Point mutations in a minibinder designed against an ABM domain-containing protein

The target is an ABM domain-containing protein from Actinomycetota, possibly one domain of a longer chain. The site spans a helical surface and a neighbouring strand, with hydrophobic side chains in the middle and charged ones around the rim.

Target sequence: MPVVVVATMTAKPESVDLVRDACTQAIEAVHGEPGCQLYALHEADRTFVFVEQWADADALQTHSTAPAIGTLFGTIGEHLDGAPDIKMLAPVVAGDPAKGQLRP

Starting binder sequence: MSEKEFIAEEIREQLEALKKENPAYAAYSLIVILNVASYKENGGKPVVEEFEFSGGLSDPVREFHELIRNKKVKSKEDMREALERLLEKIEAA

Computed backbone of the complex, before any changes:
């Protein structure tokens, strides 16, 4: 069963461009990871949000220790205000399937 | 392996990893691993209360998570102390 993740990070004021660039670079590698169905970056001010979908919880757990995420945190870890906020969610598919879920 | 033993071992692994890794990654890794474990044990349901475990194990994990979400733990030293405190509570539960 797919899982959805919303991961929110706050960059230090001086590091917004660095965090954006590093997050953007991670995306290509993450899209190649087994079970990645969505990995999409969003921003507002110093806040960066990944909206993610994984084929199952095991795919998410594998991602959490994969090279791309390790490289990302190696680059941005000291540039964040605190650690990421992680919400792990199950999809509730409703209405038009094309509009009521992130990925089929 | 019991839930207590599993959670304690994951905390110990993050304490060891913290020697080489930054605190943001240690928090991320532990939070994901424990969220996945709780999700699987609760049948993959929508999570209303994260980190649902048995035997009094939920409250310490949730307290740790709230420290992270409220940005109370930022430095490597703060993270080490938070993880050690969490481990203590898990072992005593």
């Amino acid at each position: 069963m797919p899982v959805v993740v919303v991961a929110t990070m706050t960059a230090k004021p001086e590091s917004v461009d660095l965090v954006r660039d590093a997050c953007t670079q991670a995306i290509e590698a993450v899209h190649g990871e087994p079970g990645c169905q969505l990995y999409a970056l969003h921003e507002a001010d110093r806040t960066f949000v990944f909206v993610e979908q994984w084929a199952d919880a095991d795919a998410l757990q594998t991602h959490s220790t994969a090279p791309a995420i390790g490289t990302l945190f190696g680059t941005i870890g000291e540039h964040l205000d605190g650690a990421p906020d992680i919400k792990m969610l199950a999809p509730v598919v409703a209405g038009d399937p094309a509009k009521g879920q992130l990925r089929p | 392996m019991s839930e207590k033993e599993f959670i304690a071992e994951e905390i110990r692994e993050q304490l060891e990893a913290l020697k080489k890794e930054n605190p943001a990654y240690a928090a991320y890794s532990l939070i994901v691993i424990l969220n996945v474990a709780s999700y699987k044990e609760n049948g993959g349901k929508p999570v209303v209360e994260e980190f649902e475990f048995s035997g009094g194990l939920s409250d310490p994990v949730r307290e740790f998570h709230e420290l992270i979400r409220n940005k109370k733990v930022k430095s490597k030293e703060d993270m080490r102390e938070a993880l050690e405190r969490l481990l203590e509570k898990i072992e005593a539960a």

The 93-residue binder lays its second helix across target L60, S64, I69, F73, I86 and M88, while its K40 and R69 form salt bridges with target D58 and D85. All structures and binding outcomes here are computed, and none has been tested experimentally. Each mutant carries one binder mutation and is compared with the template, the best design up to that point.

E50N probably leaves the binder gripping the target more tightly. The loop glutamate only grazes target I86 and K87, and the asparagine has no steady contact, but binder P46 now packs on target M88 and binder V48 on target K87. Removing the charge may let the loop settle against the strand. This mutant becomes the template.

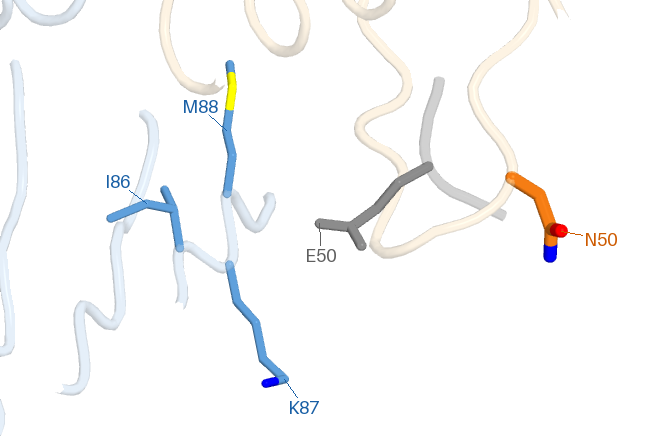
E50N beside target I86, K87 and M88, with the old side chain in gray, the new one in orange and target residues in blue. Each close-up shows one of several predicted models, with close polar atoms joined by dashes; the description keeps to bonds found in a majority of the models.

With S29A, the binder is predicted to hold the target less firmly. The serine, in the second helix, brushes target S64 and T65, and the alanine only S64. Binder Y25 gains a hydrogen bond to the target S64 backbone but loses target G70. Alanine may offer this polar edge too little, and the template is kept.

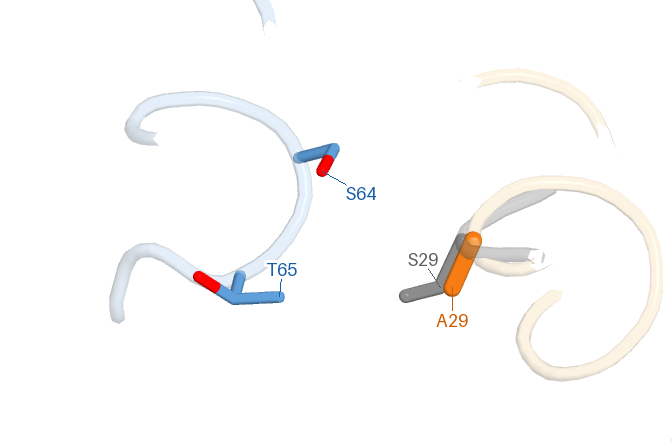
S29A with target S64 and T65.

Predicted binding after A24R is far worse than that of the template. The alanine, early in the second helix, packs on target F73. The arginine instead lies on target G77 and E78, close to the like charge of target K12. The pose shifts and binder Y28 loses its hydrogen bond to target H63, suggesting that a long, charged residue does not fit here.

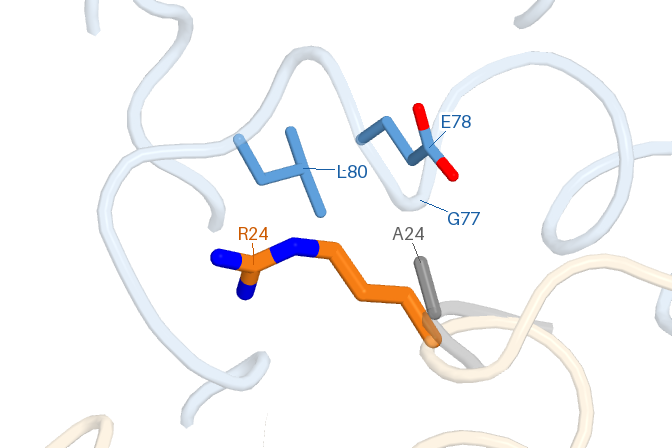
A24R with target G77, E78 and L80, the old binder overlaid on the new pose.

I33R is expected to leave the binder attached much less tightly. Both side chains sit at the margin of the second helix, isoleucine skimming target Q61 and S64, and arginine target S64 and T65. Binder P46 and V48 lose their packing on target M88 and K87, but the local contacts do not explain so large an effect.

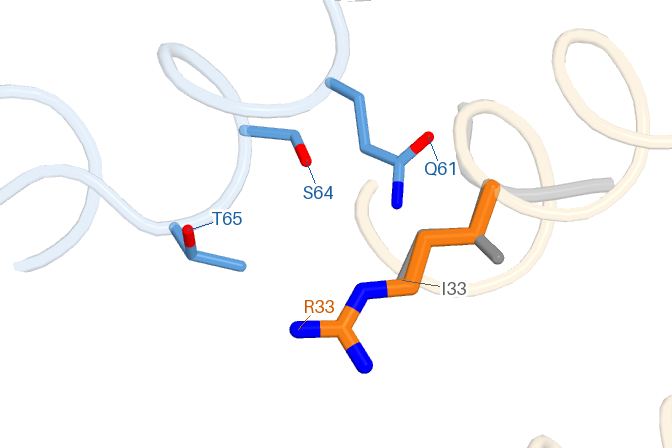
I33R with target Q61, S64 and T65.

With V36A, the modelled binder holds the target less firmly. The valine packs from the second helix onto target A57, L60, Q61 and M88, whereas alanine reaches only L60. The pose shifts, separating binder A24 from target F73. The two lost methyl groups probably help seat the helix.

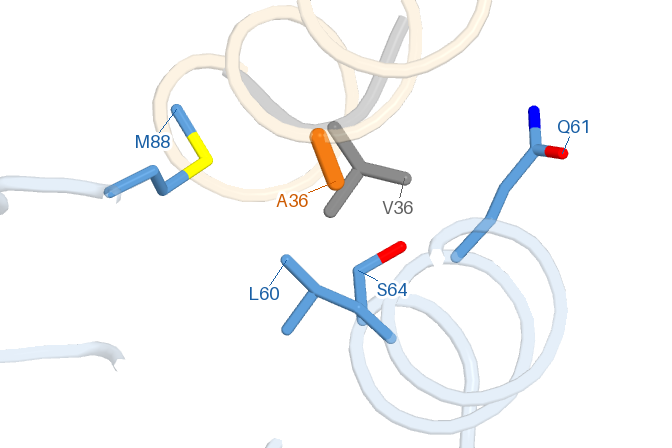
V36A with target L60, Q61, S64 and M88, the old binder overlaid on the new pose.

Computed binding after V48E is worse than the template's. The loop valine packs on target K87, while the glutamate makes no lasting contact despite its complementary charge. Nonpolar packing, perhaps along the lysine's hydrocarbon chain, seems more useful here than a salt bridge that is possible but does not form.

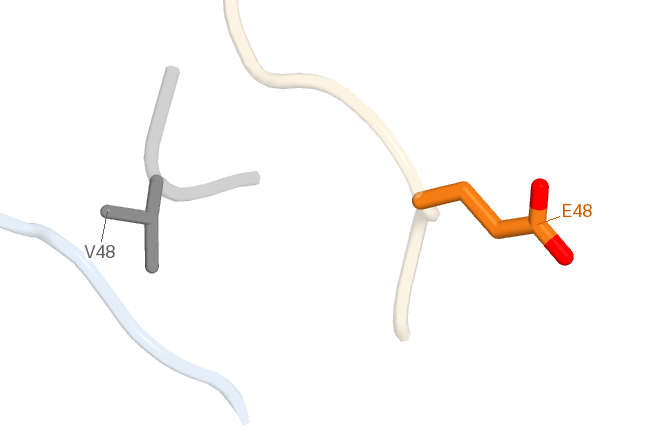
V48E, the old binder overlaid on the new pose, with no target residue near enough to be drawn.

V32T probably leaves the binder bound about as tightly. Threonine has nearly the shape of valine and keeps the same packing from the second helix onto target L60 and S64. A hydroxyl appears tolerable at this partly polar spot but brings no clear gain, so the template retains valine.

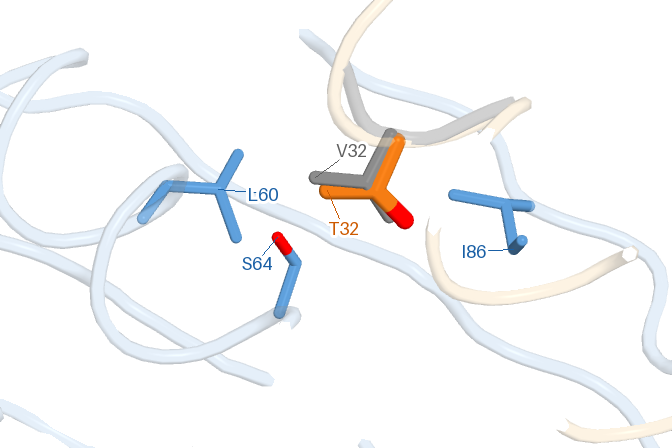
V32T with target L60, S64 and I86.

With A24L, the binder is predicted to hold on less firmly. Leucine keeps the alanine's contact with target F73 and adds G77, L80, G82 and A83. However, binder N22 loses its hydrogen bond to the target F73 backbone, and binder I31 and P46 come off target I86 and M88. As with arginine, extra bulk here seems to cost contacts elsewhere.

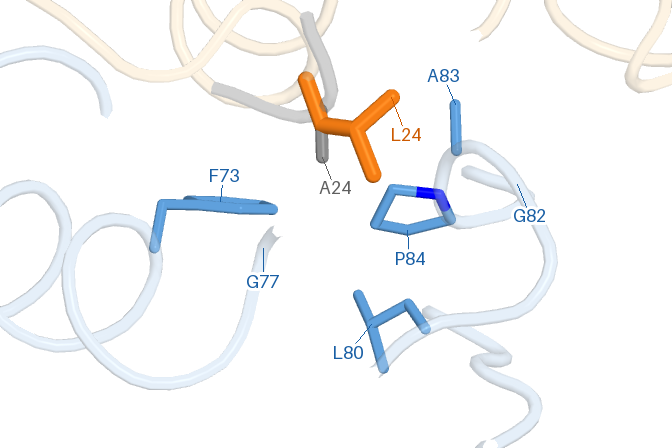
A24L with target F73, G77, L80, G82, A83 and P84.

Predicted binding after P46L falls below that of the template. Proline and leucine both pack on target M88, L89 and A90, so the contacts do not account for the difference. One possibility is that the proline ring, which restricts the backbone, holds this binder loop in shape.

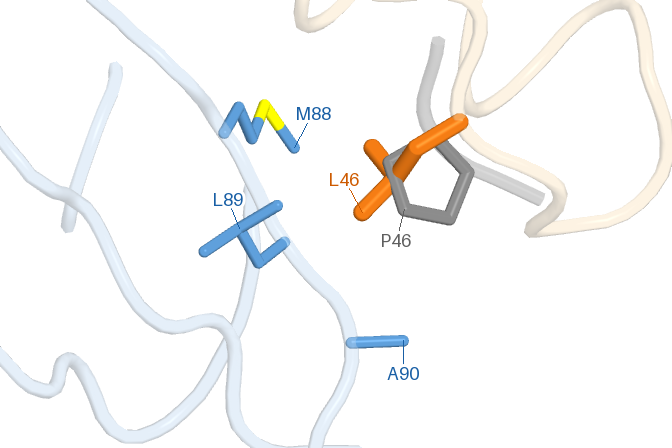
P46L with target M88, L89 and A90.

Y39H is expected to loosen the binder's grip. The tyrosine, late in the second helix, spans target V3, A57 and M88, but histidine retains only M88. Its smaller, more polar ring probably covers too little of this hydrophobic patch.

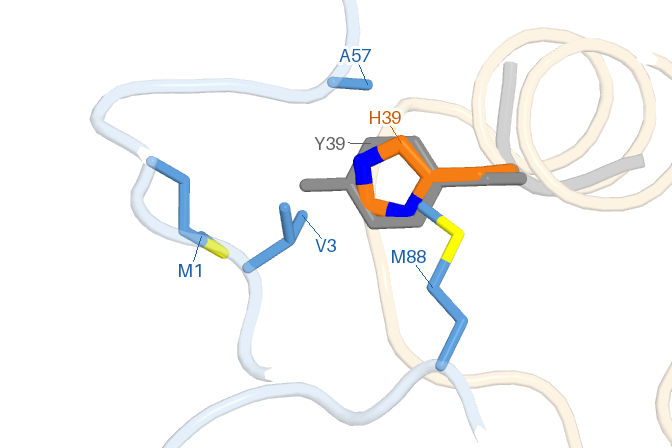
Y39H with target M1, V3, A57 and M88.

With F6Y, the modelled binder holds the target more firmly. The phenylalanine, in the first helix, hardly reaches target Q61, whereas the added hydroxyl forms a hydrogen bond with it. That bond plausibly explains the gain, even though binder N22 loses its bond to the target F73 backbone. F6Y joins E50N in the template.

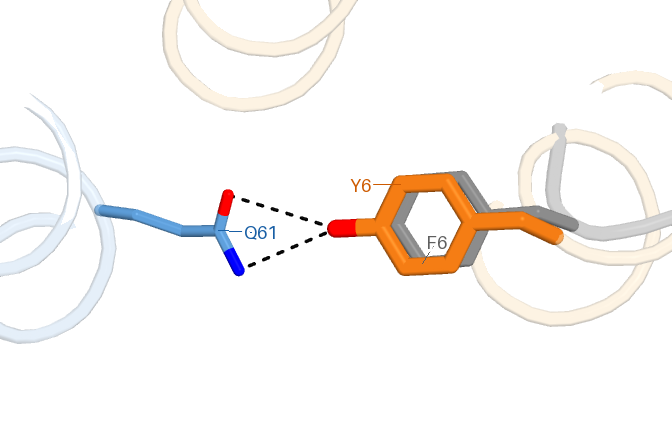
F6Y with target Q61.

Computed binding after P46S is worse than that of the new template. Serine trades the proline's packing on target M88, L89 and A90 for a hydrogen bond to the M88 backbone. Since leucine keeps the packing and also does worse, the shared loss of proline's rigidity is the simpler interpretation.

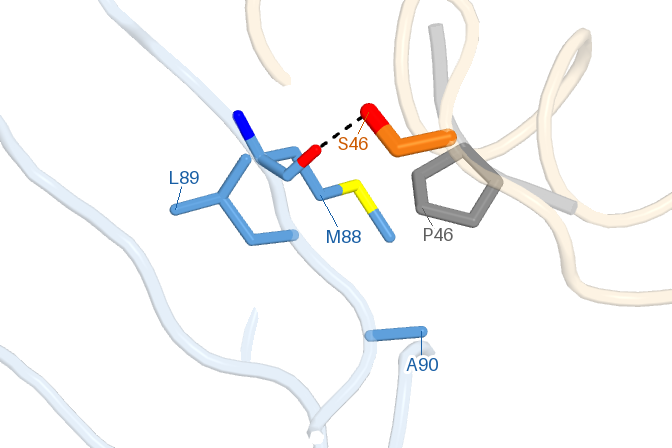
P46S with target M88, L89 and A90.

Y25V probably leaves the binder bound far less tightly. The tyrosine extends from the second helix over target I69, G70 and F73, and valine touches only F73. Binder N22 and P46 also lose contact with target G77 and M88. Glycine leaves an open surface on the target helix, which a broad ring can presumably cover and a short branched residue cannot.

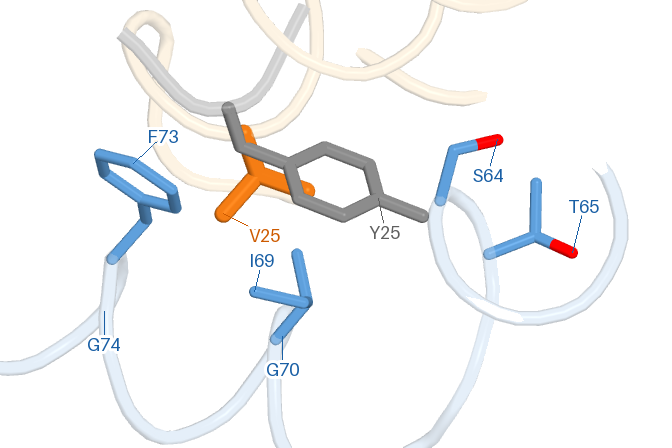
Y25V with target S64, T65, I69, G70, F73 and G74.

With K71R, the binder is predicted to hold the target much less firmly. The loop lysine packs on target G82, while arginine packs on target D81 and forms a salt bridge with it. The pose shifts, however, and binder A24 and Y25 lose target F73 and I69, respectively. The peripheral ion pair may come at the expense of central packing.

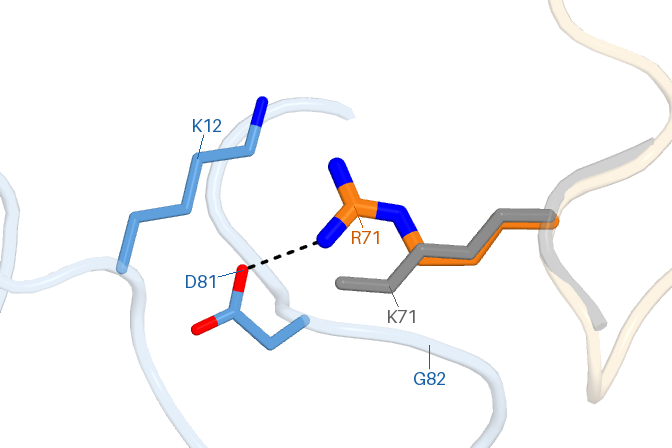
K71R with target K12, D81 and G82, the old binder overlaid on the new pose.

Predicted binding after S29K is better than the template's. In the current template the serine hydrogen-bonds to the target S64 backbone; lysine instead packs on target T65. Binder Y25 takes up a bond to that backbone and binder Y28 gains target P84, although binder V36 loses target L60 and M88. The Y25 bond also appears with alanine, so lysine's reach to T65 is the likelier benefit. S29K is carried forward.

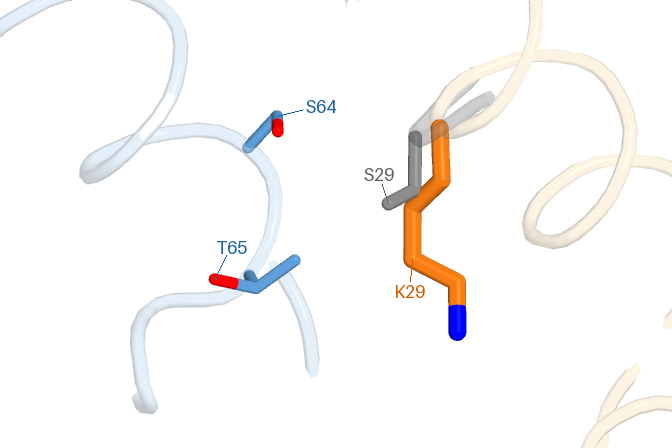
S29K with target S64 and T65.

V36W is expected to weaken binding greatly. Tryptophan keeps the valine's packing on target A57 and Q61 and adds a hydrogen bond to target D58. Yet binder Y28, K29 and Y39 lose target P84, T65 and V3, respectively. Taken with V36A, this suggests a space suited to a medium-sized side chain, where a large ring disturbs packing along the helix.

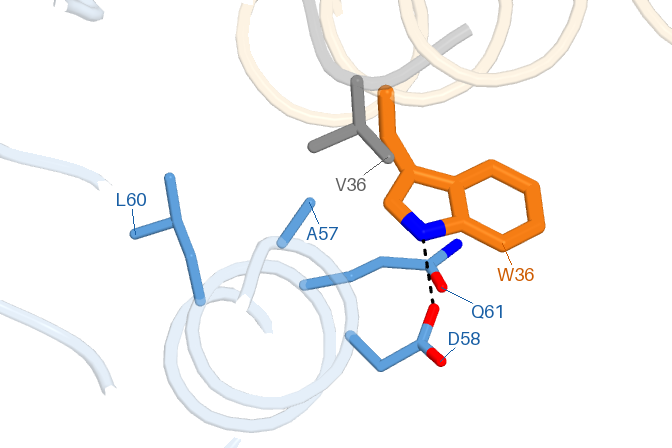
V36W with target A57, D58, L60 and Q61.

With Y28H, the modelled binder holds the target less firmly. The tyrosine, central to the second helix, hydrogen-bonds to target H63 and packs on S64, I69, F73, P84 and I86. Histidine keeps only F73 and P84, probably because it is too short to fill the pocket. A new salt bridge between binder E49 and target K87 does not make up the loss.

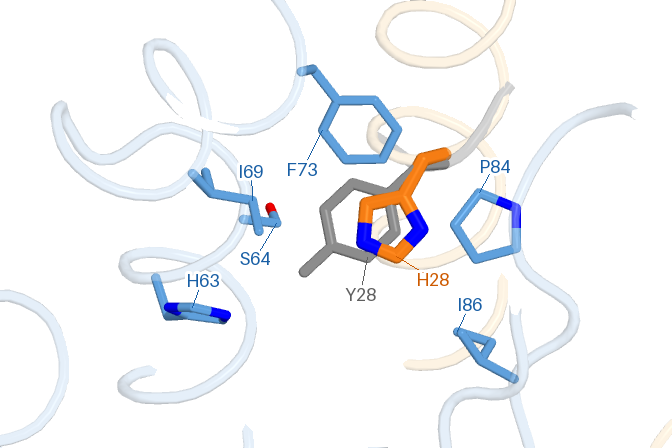
Y28H with target H63, S64, I69, F73, P84 and I86.

Computed binding after K71H is on par with that of the template. Here the lysine packs on target D81 and hydrogen-bonds to its backbone, while histidine rests on target G82. The salt bridge from binder K74 to target D81 also disappears, suggesting that these rim contacts contribute little. The template keeps lysine.

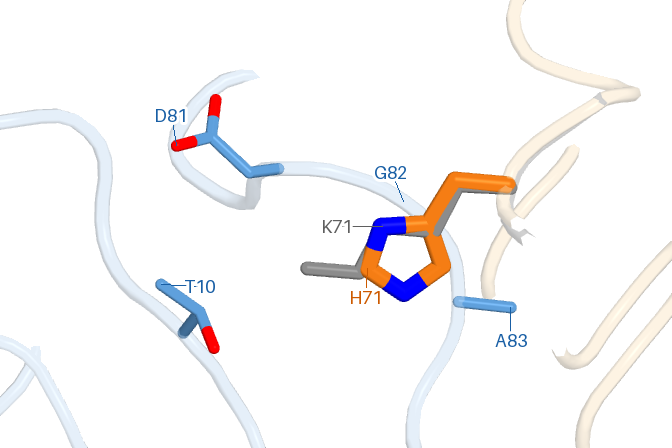
K71H with target T10, D81, G82 and A83.

Y25F probably leaves the binder bound about as tightly. Phenylalanine preserves the packing on target I69, G70 and F73 but cannot hydrogen-bond to the target S64 backbone. Set against Y25V, this indicates that the ring matters much more than the hydroxyl. The template is unchanged.

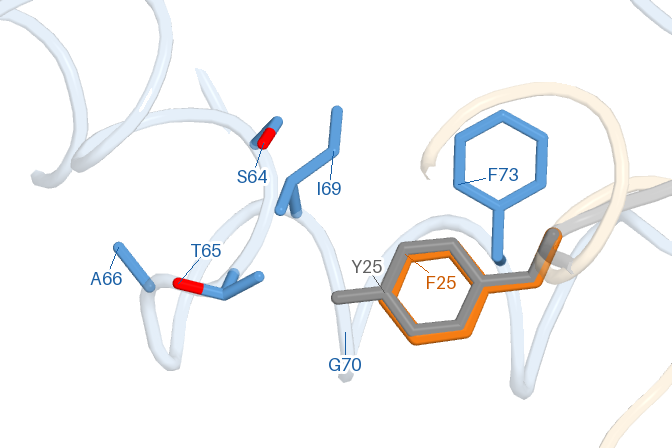
Y25F with target S64, T65, A66, I69, G70 and F73.

The best design overall combines F6Y, S29K and E50N. It is predicted to bind far better than the starting binder, and its interface is modelled with confidence.

Final binder sequence: MSEKEYIAEEIREQLEALKKENPAYAAYKLIVILNVASYKENGGKPVVENFEFSGGLSDPVREFHELIRNKKVKSKEDMREALERLLEKIEAA

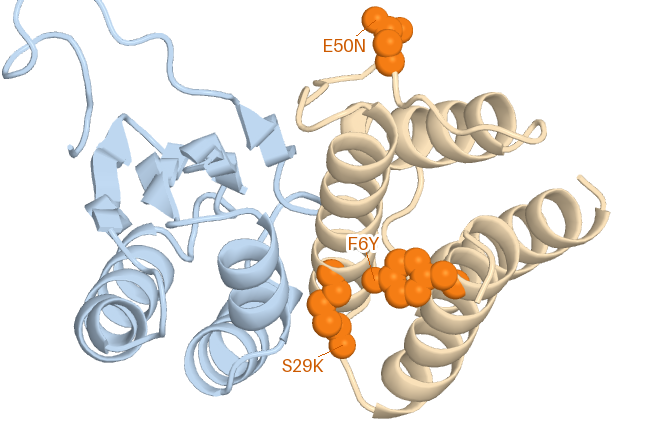
The final complex, with the target in pale blue, the binder in pale orange and the side chains that differ from the start as orange spheres.

For this target, the predictions favor a binder helix that presents three large aromatic side chains. Position 25 needs a ring, tyrosine or phenylalanine, over target I69, G70 and F73. Tyrosine is preferred to histidine at 28, where it reaches target H63 and I86, and at 39, where it covers target V3, A57 and M88. The positions around them call for compact residues: alanine at 24 against target F73, valine or threonine at 32 against target L60 and S64, and valine at 36 against target A57 and Q61.

At the edges, the predictions favor binder Y6 bonding to target Q61, binder K29 lying on target T65, and a loop with P46, V48 and neutral N50 alongside target K87 to A90. Binder position 71 accepts lysine or histidine. They argue against arginine at binder positions 24, 33 and 71, added bulk at 24 and 36, smaller side chains at 25, 28, 29, 36 and 39, glutamate at 48 and replacement of P46. A new hydrogen bond or salt bridge tends not to improve predicted binding when established packing is lost with it.